Researcher: The target is a bacterial nucleotidyltransferase domain-containing protein, with this sequence: MVDSNVREEIKKIVLQYAEQVNKEFKLKEIYLYGSYIKGNHTEDSDIDVAVVAENFTGDLVEDTFRLMKLRRKIDYRIEPHPFLVDDFHENNPEAKEVIKSGLKVV

The starting minibinder is: MELYKLVMSEEEYNRMFEKKYKEAFEKYFEEFLRLLKEFEIEDEEIIKEEFKFFKKVIRIVAERQMLEIVKKRLKKLLQ

Backbone model:
């Protein structure tokens, strides 16, 4: 269970990130998941963020590198995971955890 | 990821995965280094964390490639 103050702080960080993402991509949704949702985080834990957008290239590494560039002025703990809109569904094992247990921030 | 056991041994899977991981790593490592330079990241601990994340991404690439191989073999088995 996540402390409500920590949750609000992390949500603010993710919203700042979403603003930067939306400048370069057609952002549809952003989800917070991983340790900050499960409640087993530490101060050093990654902020796992699923980024659902229309204009990713589809190359995981290239899209991730572009997203890593955008977190630079916000928070290095952000670990962005790009998804094309068409790939963000329950039949994709990489998206399933996010859909089932993630917190939709945008 | 037990689905692969329908079409290959664990030993074969691990050997092929290791090959796919190495190929993907080699393909993207120079671009990763250039990205670190572009961001002007000089803190050794930050570099280590970025490299950990890079390796997680490369692992996913290899897993996707292995899944495609498994799917192809399953389709052939079922035809």
């Amino acid at each position: 269970m996540v402390d409500s103050n920590v949750r609000e702080e992390i949500k603010k960080i993710v919203l700042q990130y979403a603003e930067q993402v939306n400048k370069e991509f057609k952002l549809k949704e952003i989800y917070l998941y991983g340790s900050y949702i499960k409640g087993n985080h530490t101060e050093d834990s990654d902020i796992d963020v699923a980024v659902v957008a229309e204009n990713f290239t589809g190359d995981l590494v290239e899209d991730t590198f572009r997203l890593m560039k955008l977190r630079r002025k916000i928070d290095y703990r952000i670990e962005p995971h790009p998804f094309l809109v068409d790939d963000f569904h329950e039949n994709n094992p990489e998206a399933k955890e996010v859909i089932k247990s993630g917190l939709k921030v945008v | 990821m037990e689905l692969y056991k329908l079409v290959m041994s664990e030993e074969e899977y691990n050997r092929m995965f290791e090959k796919k991981y190495k190929e993907a790593f080699e393909k993207y490592f120079e671009e990763f280094l250039r990205l670190l330079k572009e961001f002007e990241i000089e803190d050794e601990e930050i570099i280590k964390e970025e490299f950990k994340f890079f390796k997680k991404v490369i692992r996913i690439v290899a897993e996707r490639q292995m899944l495609e191989i498994v799917k192809k073999r399953l389709k052939k088995l079922l035809q």

Modeller: All the structures and outcomes here are computed predictions, and none has been tested by experiment.

Researcher: The first mutant carries Glu31Gly, Phe53Ala and Ile60Tyr in the binder. What do those positions touch, and what happens?

Modeller: Glu31 lies against target Phe65 near Glu62, Phe53 sits among target Thr64, Met68, Glu79, Pro80 and His81, and Ile60 meets target Leu60. Predicted binding is greatly reduced, and the binder has no reliable placement. Removing the well-surrounded Phe53 ring is a plausible cause, though the three substitutions cannot be separated.

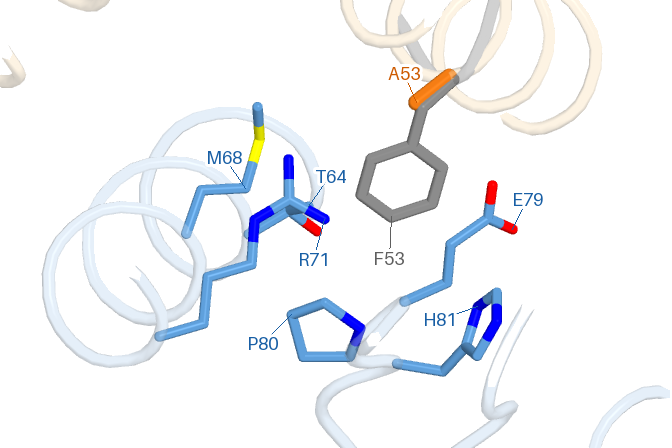
Phe53Ala overlaid on the starting pose, with the old side chain gray, the new one orange, and target residues including Thr64, Met68 and His81 blue. Here and below, any dashes link polar atoms that lie close in one sampled model; a bond that most other predictions lack is treated as absent in the text.

Researcher: What about Glu38Asp, Lys56Ala and Arg64Val?

Modeller: All three original residues form salt bridges: Glu38 with target Lys69, Lys56 with target Asp46 and Glu79, and Arg64 with target Glu94, while also touching Leu60. This mutant has sharply reduced predicted binding. Its position on the target is uncertain, but shortening one charged side chain and removing two others probably sacrifices useful charge pairing.

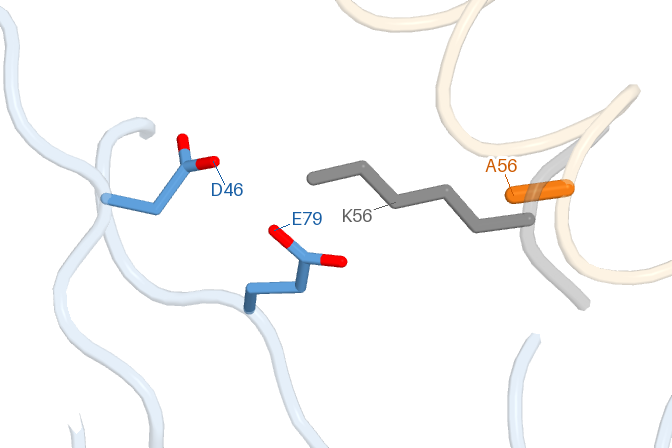
Lys56Ala beside target Asp46 and Glu79.

Researcher: How do Glu31Tyr, Phe32Tyr and Ile58Glu fare?

Modeller: Binder Glu31 and Phe32, in helix 2, both rest on target Phe65, while Ile58 in helix 3 only grazes target Val61. Predicted binding is greatly reduced. Tyr31 shifts to target Val61 and Glu62, Tyr32 stays on Phe65, and binder Phe39 loses target Met68. A hydroxyl and a carboxylate may be costly so near this hydrophobic patch.

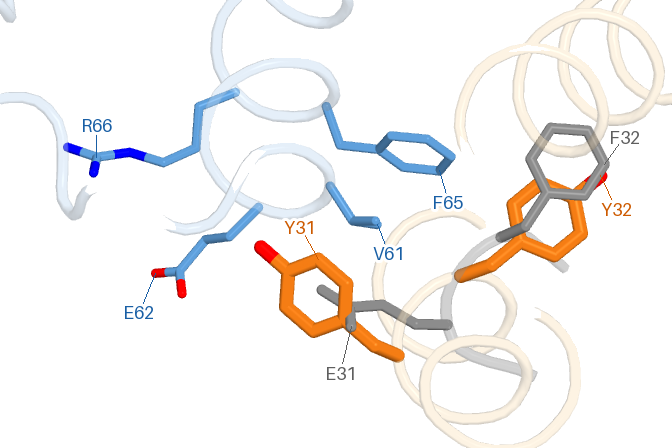
Glu31Tyr and Phe32Tyr with target Val61, Glu62, Phe65 and Arg66.

Researcher: And Tyr28Arg with Glu31Trp and Ile58Arg?

Modeller: Binder Tyr28 hydrogen-bonds to target Asp59 and leans on target Val61, which Ile58 brushes, and Glu31 adjoins target Phe65. Here predicted binding is severely reduced, with no dependable bound arrangement. Two arginines near a nonpolar valine may be a poor match, although no single substitution can be blamed.

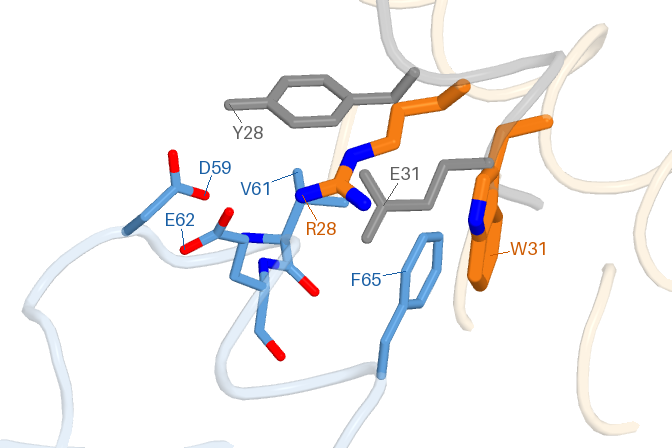
Tyr28Arg and Glu31Trp overlaid on the starting pose, with target Asp59, Val61, Glu62 and Phe65.

Researcher: What comes of Glu38Tyr and Phe53Trp?

Modeller: Glu38 pairs with target Lys69, and Phe53 lies between the target helix bearing Met68 and the strand bearing His81. The pair leaves predicted binding greatly reduced. Tyr38 finds no lasting partner, Trp53 keeps most of the old contacts but loses His81, and binder Phe39 leaves Met68. Both the missing salt bridge and the bulkier ring could contribute.

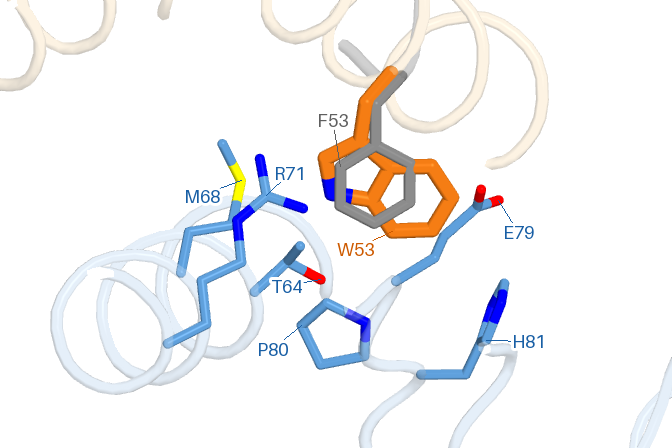
Phe53Trp among target Thr64, Met68, Arg71, Glu79, Pro80 and His81.

Researcher: Take Glu31Asp and Arg64Asn. Glu31 is by target Phe65 and Glu62, and Arg64 reaches target Leu60 and Glu94.

Modeller: Predicted binding is reduced. Asp31 keeps Phe65 and avoids the like charge of Glu62, but Asn64 scarcely reaches either of the arginine's partners. Losing that salt bridge and packing probably outweighs any relief from repulsion.

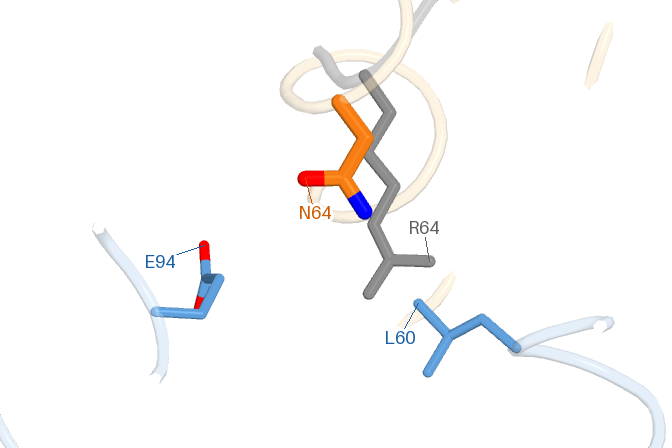
Arg64Asn with target Leu60 and Glu94.

Researcher: What if Glu31Tyr comes with Lys56Arg? That changes the neighbour of target Phe65 and the lysine bridging target Asp46 and Glu79.

Modeller: The result is reduced predicted binding. Tyr31 trades Phe65 for target Val61 and Glu62, and Arg56 pairs only with Glu79. Other contacts shift both ways: binder Val61 gains target Leu60, for instance, while binder Phe53 loses target Pro80. Lysine may fit between the two acids better, but its effect is not isolated.

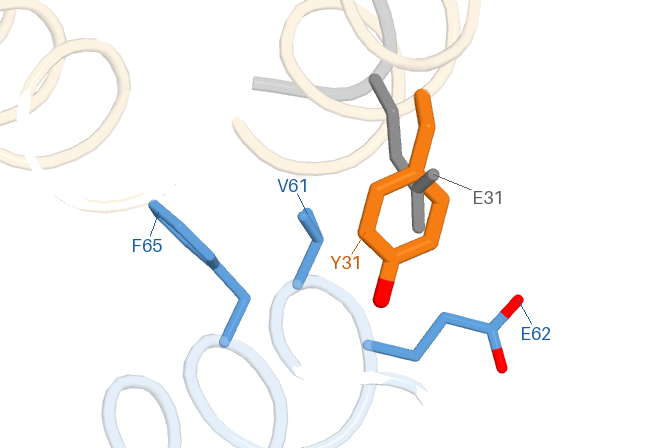
Glu31Tyr near target Val61, Glu62 and Phe65.

Researcher: What does Phe53His do alone?

Modeller: The binder's phenyl ring spans target Thr64, Met68, Glu79, Pro80 and His81, and with histidine there, predicted binding is greatly reduced. His53 retains only Met68 and Glu79. Binder Glu38 also loses its salt bridge, and Phe39 its contact with target Met68. The site seems to prefer a nonpolar ring of phenylalanine's size, which would fit the alanine and tryptophan mutants too.

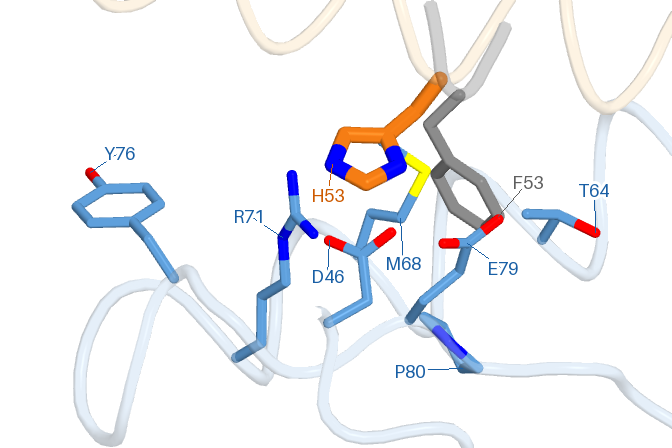
Phe53His with target residues including Thr64, Met68, Glu79 and Pro80.

Researcher: And Glu50Gln, in helix 3, where the glutamate forms a salt bridge with target Arg71?

Modeller: Predicted binding is improved, and this mutant replaces the starting design as the template for further substitutions. Gln50 holds Arg71 through a hydrogen bond. Binder Leu35 gains target Lys69, binder Ile41 gains target Tyr76, and binder Val61 gains target Leu60. A neutral amide is probably cheaper to bury than a carboxylate, while still offering the arginine a partner.

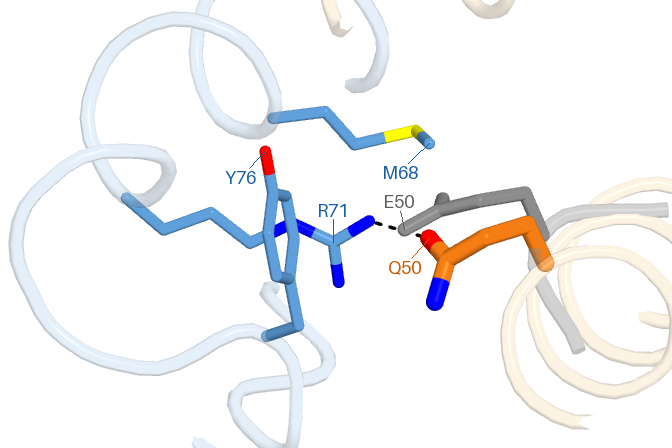
Glu50Gln with target Met68, Arg71 and Tyr76.

Researcher: On that template, what do Phe39Asp and Ile46Leu do?

Modeller: Phe39, in helix 2, lies against target Met68, Lys69, Arg72 and Tyr76, whereas Ile46, in helix 3, has no consistent contact. Together they give improved predicted binding, so both enter the template. Leu46 now meets Tyr76, while Asp39 only skims the ring's former partners. The leucine may supply the gain, but the contacts do not explain why losing the ring is tolerated.

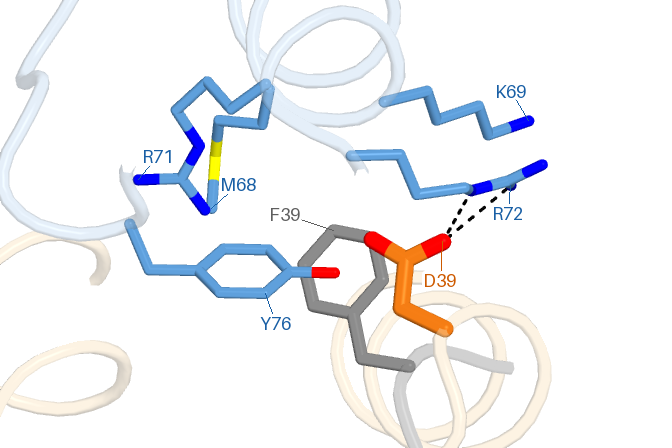
Phe39Asp with target Met68, Lys69, Arg71, Arg72 and Tyr76.

Researcher: How about Glu38Ile, Glu49Lys and Phe53Gln?

Modeller: In the template, Glu38 pairs with target Lys69, Glu49 has no stable partner, and Phe53 touches target Thr64, Met68, Glu79 and Pro80. Predicted binding is strongly reduced. Lys49 gains target Asp46 and Tyr76, and Gln53 hydrogen-bonds to target Arg71, but it gives up Thr64 and Pro80, and Ile38 holds nothing steadily. The new polar contacts apparently cannot replace the lost ring and salt bridge.

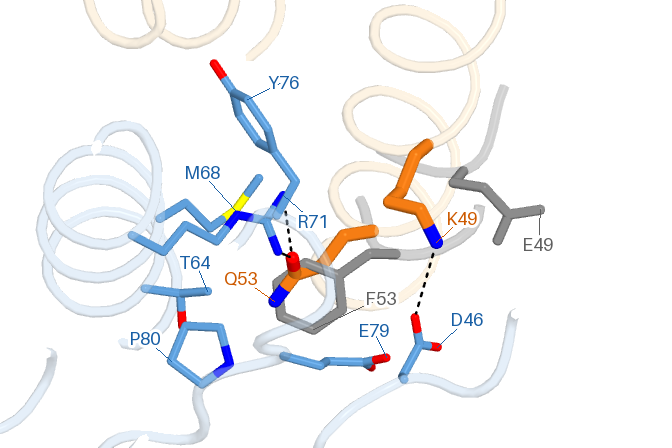
Phe53Gln and Glu49Lys with target residues including Asp46, Met68, Arg71, Tyr76 and Glu79.

Researcher: What about Glu31Trp by itself, replacing the acid that sits on target Phe65 near Glu62?

Modeller: It leaves predicted binding reduced. Trp31 touches target Val61, Glu62 and Phe65, while binder Tyr28 loses its contact with Glu62. The large ring may compete with its neighbour for space, so broader contact at one position need not help the whole interface.

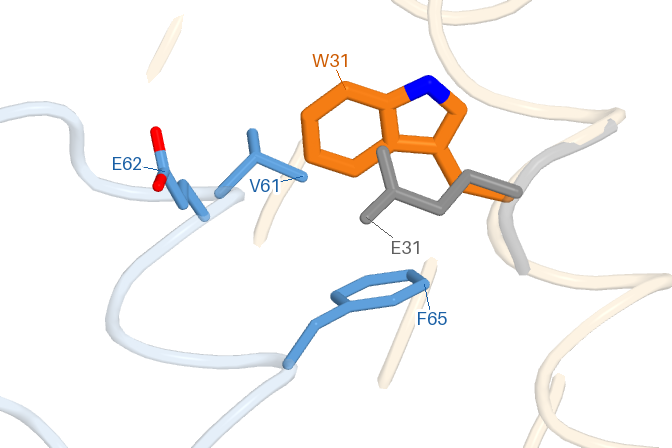
Glu31Trp with target Val61, Glu62 and Phe65.

Researcher: And Glu10Asp, Asp39Leu and Met66Leu?

Modeller: Binder Glu10 and Met66 make no persistent target contact, and Asp39 only skirts target Met68, Lys69, Arg72 and Tyr76. Predicted binding is improved, and all three join the template. Leu39 nestles against Lys69, Arg72 and Tyr76, with a backbone hydrogen bond to the tyrosine, and binder Glu38 adds packing against Lys69. Leucine plausibly suits the aromatic ring and the aliphatic stems of those basic residues, though the other substitutions may contribute.

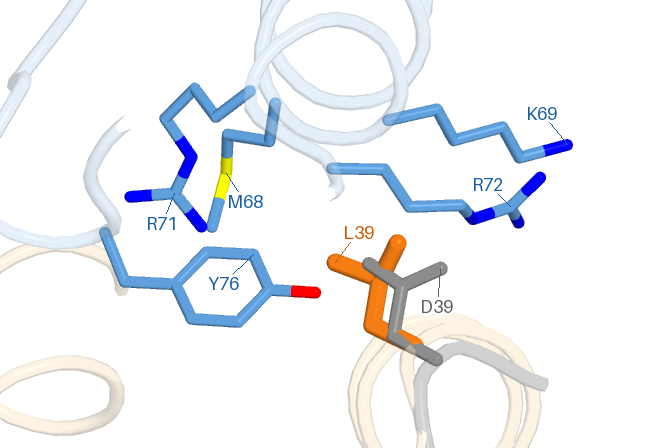
Asp39Leu with target Met68, Lys69, Arg71, Arg72 and Tyr76.

Researcher: What happens with Leu35Phe, Gln50Asn and Ile60Phe?

Modeller: Leu35 covers target Phe65, Met68 and Lys69, Gln50 hydrogen-bonds to target Arg71 and the Tyr76 backbone, and Ile60 touches target Leu60. For this mutant, predicted binding is greatly reduced. Phe35 keeps the same partners, Asn50 holds Arg71 and touches Met68 but misses Tyr76, and Phe60 moves to target His81. Binder Tyr28 loses its hydrogen bond to target Asp59. A shorter amide and two larger side chains may unsettle how the helices sit.

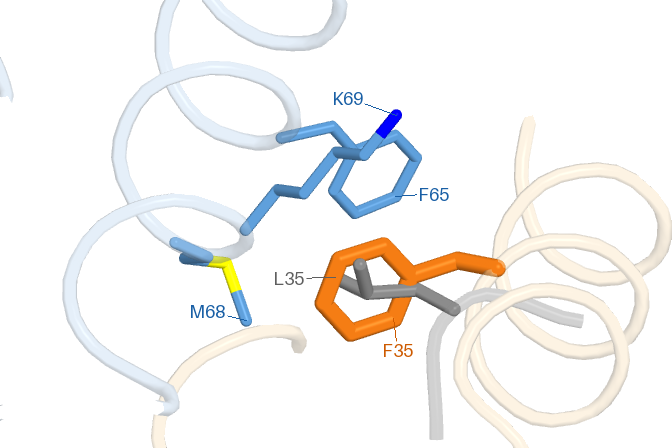
Leu35Phe with target Phe65, Met68 and Lys69.

Researcher: Consider Phe32Gln, Phe53Val and Arg64Glu. The original residues contact target Phe65, the site around target Met68, and target Leu60 and Glu94, respectively.

Modeller: Predicted binding is drastically reduced, and no trustworthy complex emerges. The likely reasons are the loss of two rings from hydrophobic surfaces and an acid placed opposite Glu94, in unknown proportions.

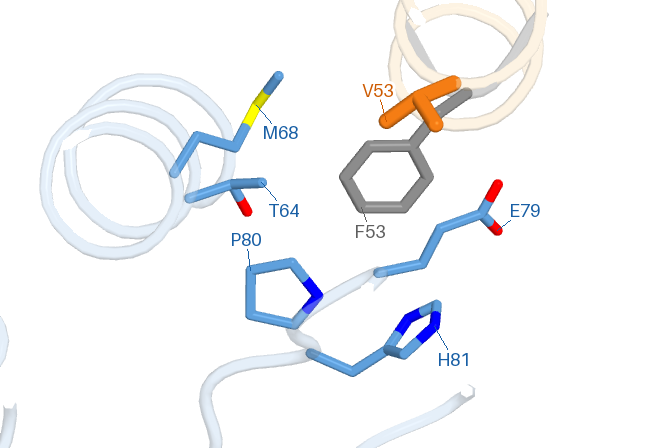
Phe53Val overlaid on the template's pose, with target Thr64, Met68, Glu79, Pro80 and His81.

Researcher: How do Glu38Asn and Val57Ile compare with the template?

Modeller: Glu38 now forms salt bridges with target Lys69 and Arg72, and Val57 rests on target Leu60 and Val61. Predicted binding is essentially unchanged, so neither is kept. Asn38 hydrogen-bonds to Arg72, and Ile57 extends to target Thr64 as well. These contacts may roughly offset the lost salt bridges.

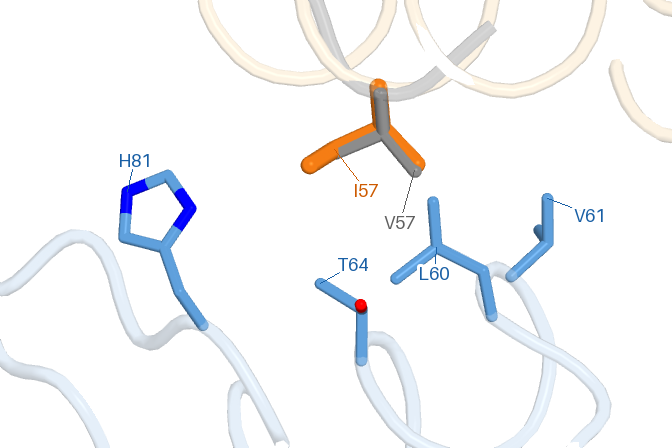
Val57Ile with target Leu60, Val61, Thr64 and His81.

Researcher: What of Glu31Arg, Glu42Thr and Glu49Arg?

Modeller: Glu31 sits on target Phe65 near Glu62, Glu42 is in a binder loop without a regular partner, and Glu49 just brushes target Glu79. The template stays, as predicted binding is about the same. Arg31 pairs with Glu62 but leaves Phe65. Arg49 pairs with target Asp46, hydrogen-bonds to the backbone of target Asp44 and touches target Arg77. Perhaps these salt bridges only repay the cost of taking their charges out of water.

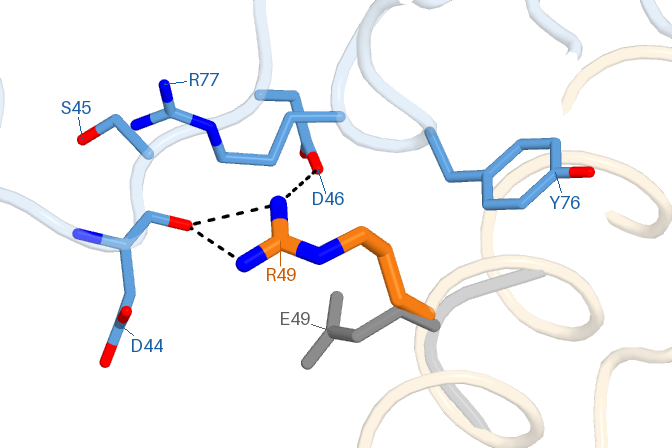
Glu49Arg with target Asp44, Ser45, Asp46, Tyr76 and Arg77.

Researcher: And Glu26Asp, Asp43Gly and Gln50Thr?

Modeller: Of these binder residues, only Gln50 steadily engages the target, at Arg71 and the Tyr76 backbone. Predicted binding is greatly reduced. Thr50 makes neither hydrogen bond, and binder Leu39 loses its packing against target Arg72 and Tyr76, although binder Glu40 gains a salt bridge to Arg72. Threonine is probably too short, and the other substitutions could also loosen the helix and loop.

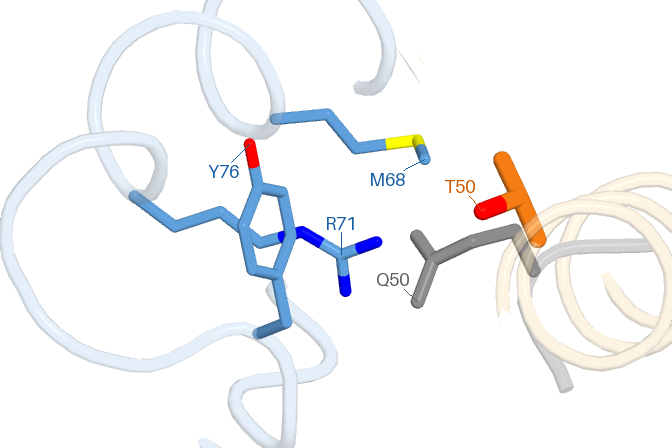
Gln50Thr with target Met68, Arg71 and Tyr76.

Researcher: Which design comes out best overall?

Modeller: The template carrying Glu10Asp, Phe39Leu, Ile46Leu, Glu50Gln and Met66Leu relative to the start. Its predicted binding is greatly improved over the starting design, and its interface is modelled with confidence. Its sequence is: MELYKLVMSDEEYNRMFEKKYKEAFEKYFEEFLRLLKELEIEDEELIKEQFKFFKKVIRIVAERQLLEIVKKRLKKLLQ

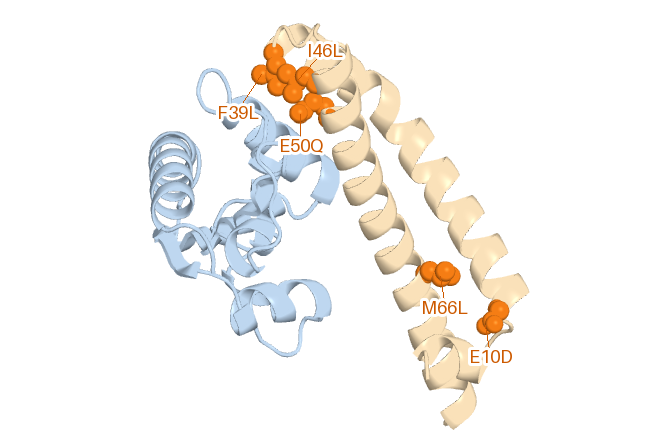
The whole final complex, with the target pale blue, the binder pale orange, and side chains that differ from the start as orange spheres.

Researcher: So what does this target want from a binder?

Modeller: The predictions favor a hydrophobic face over target Leu60, Val61, Phe65 and Met68, supplied by binder Phe32, Leu35, Phe53, Phe54, Val57, Ile60 and Val61. Phenylalanine at 53 has the clearest support, since every mutant replacing it fares far worse, though only histidine appears alone. Around target Tyr76, they favor aliphatic side chains: binder Leu39, Ile41 and Leu46.

Among the polar positions, they favor glutamine at binder 50, neutral and long enough to reach both target Arg71 and the Tyr76 backbone. They also favor keeping binder Tyr28 by target Asp59, Lys56 between target Asp46 and Glu79, and Arg64 by target Glu94, although that evidence comes from combined substitutions. Binder position 38 seems to suit a polar partner for target Lys69 or Arg72, either glutamate or, alongside Val57Ile, asparagine.

The predictions weigh against large aromatic rings at binder 31, shorter side chains at 50 or 64, and, less certainly, charges at 58. Extra salt bridges from binder 31 and 49 bring no clear predicted gain, and are no reason to give up the central packing.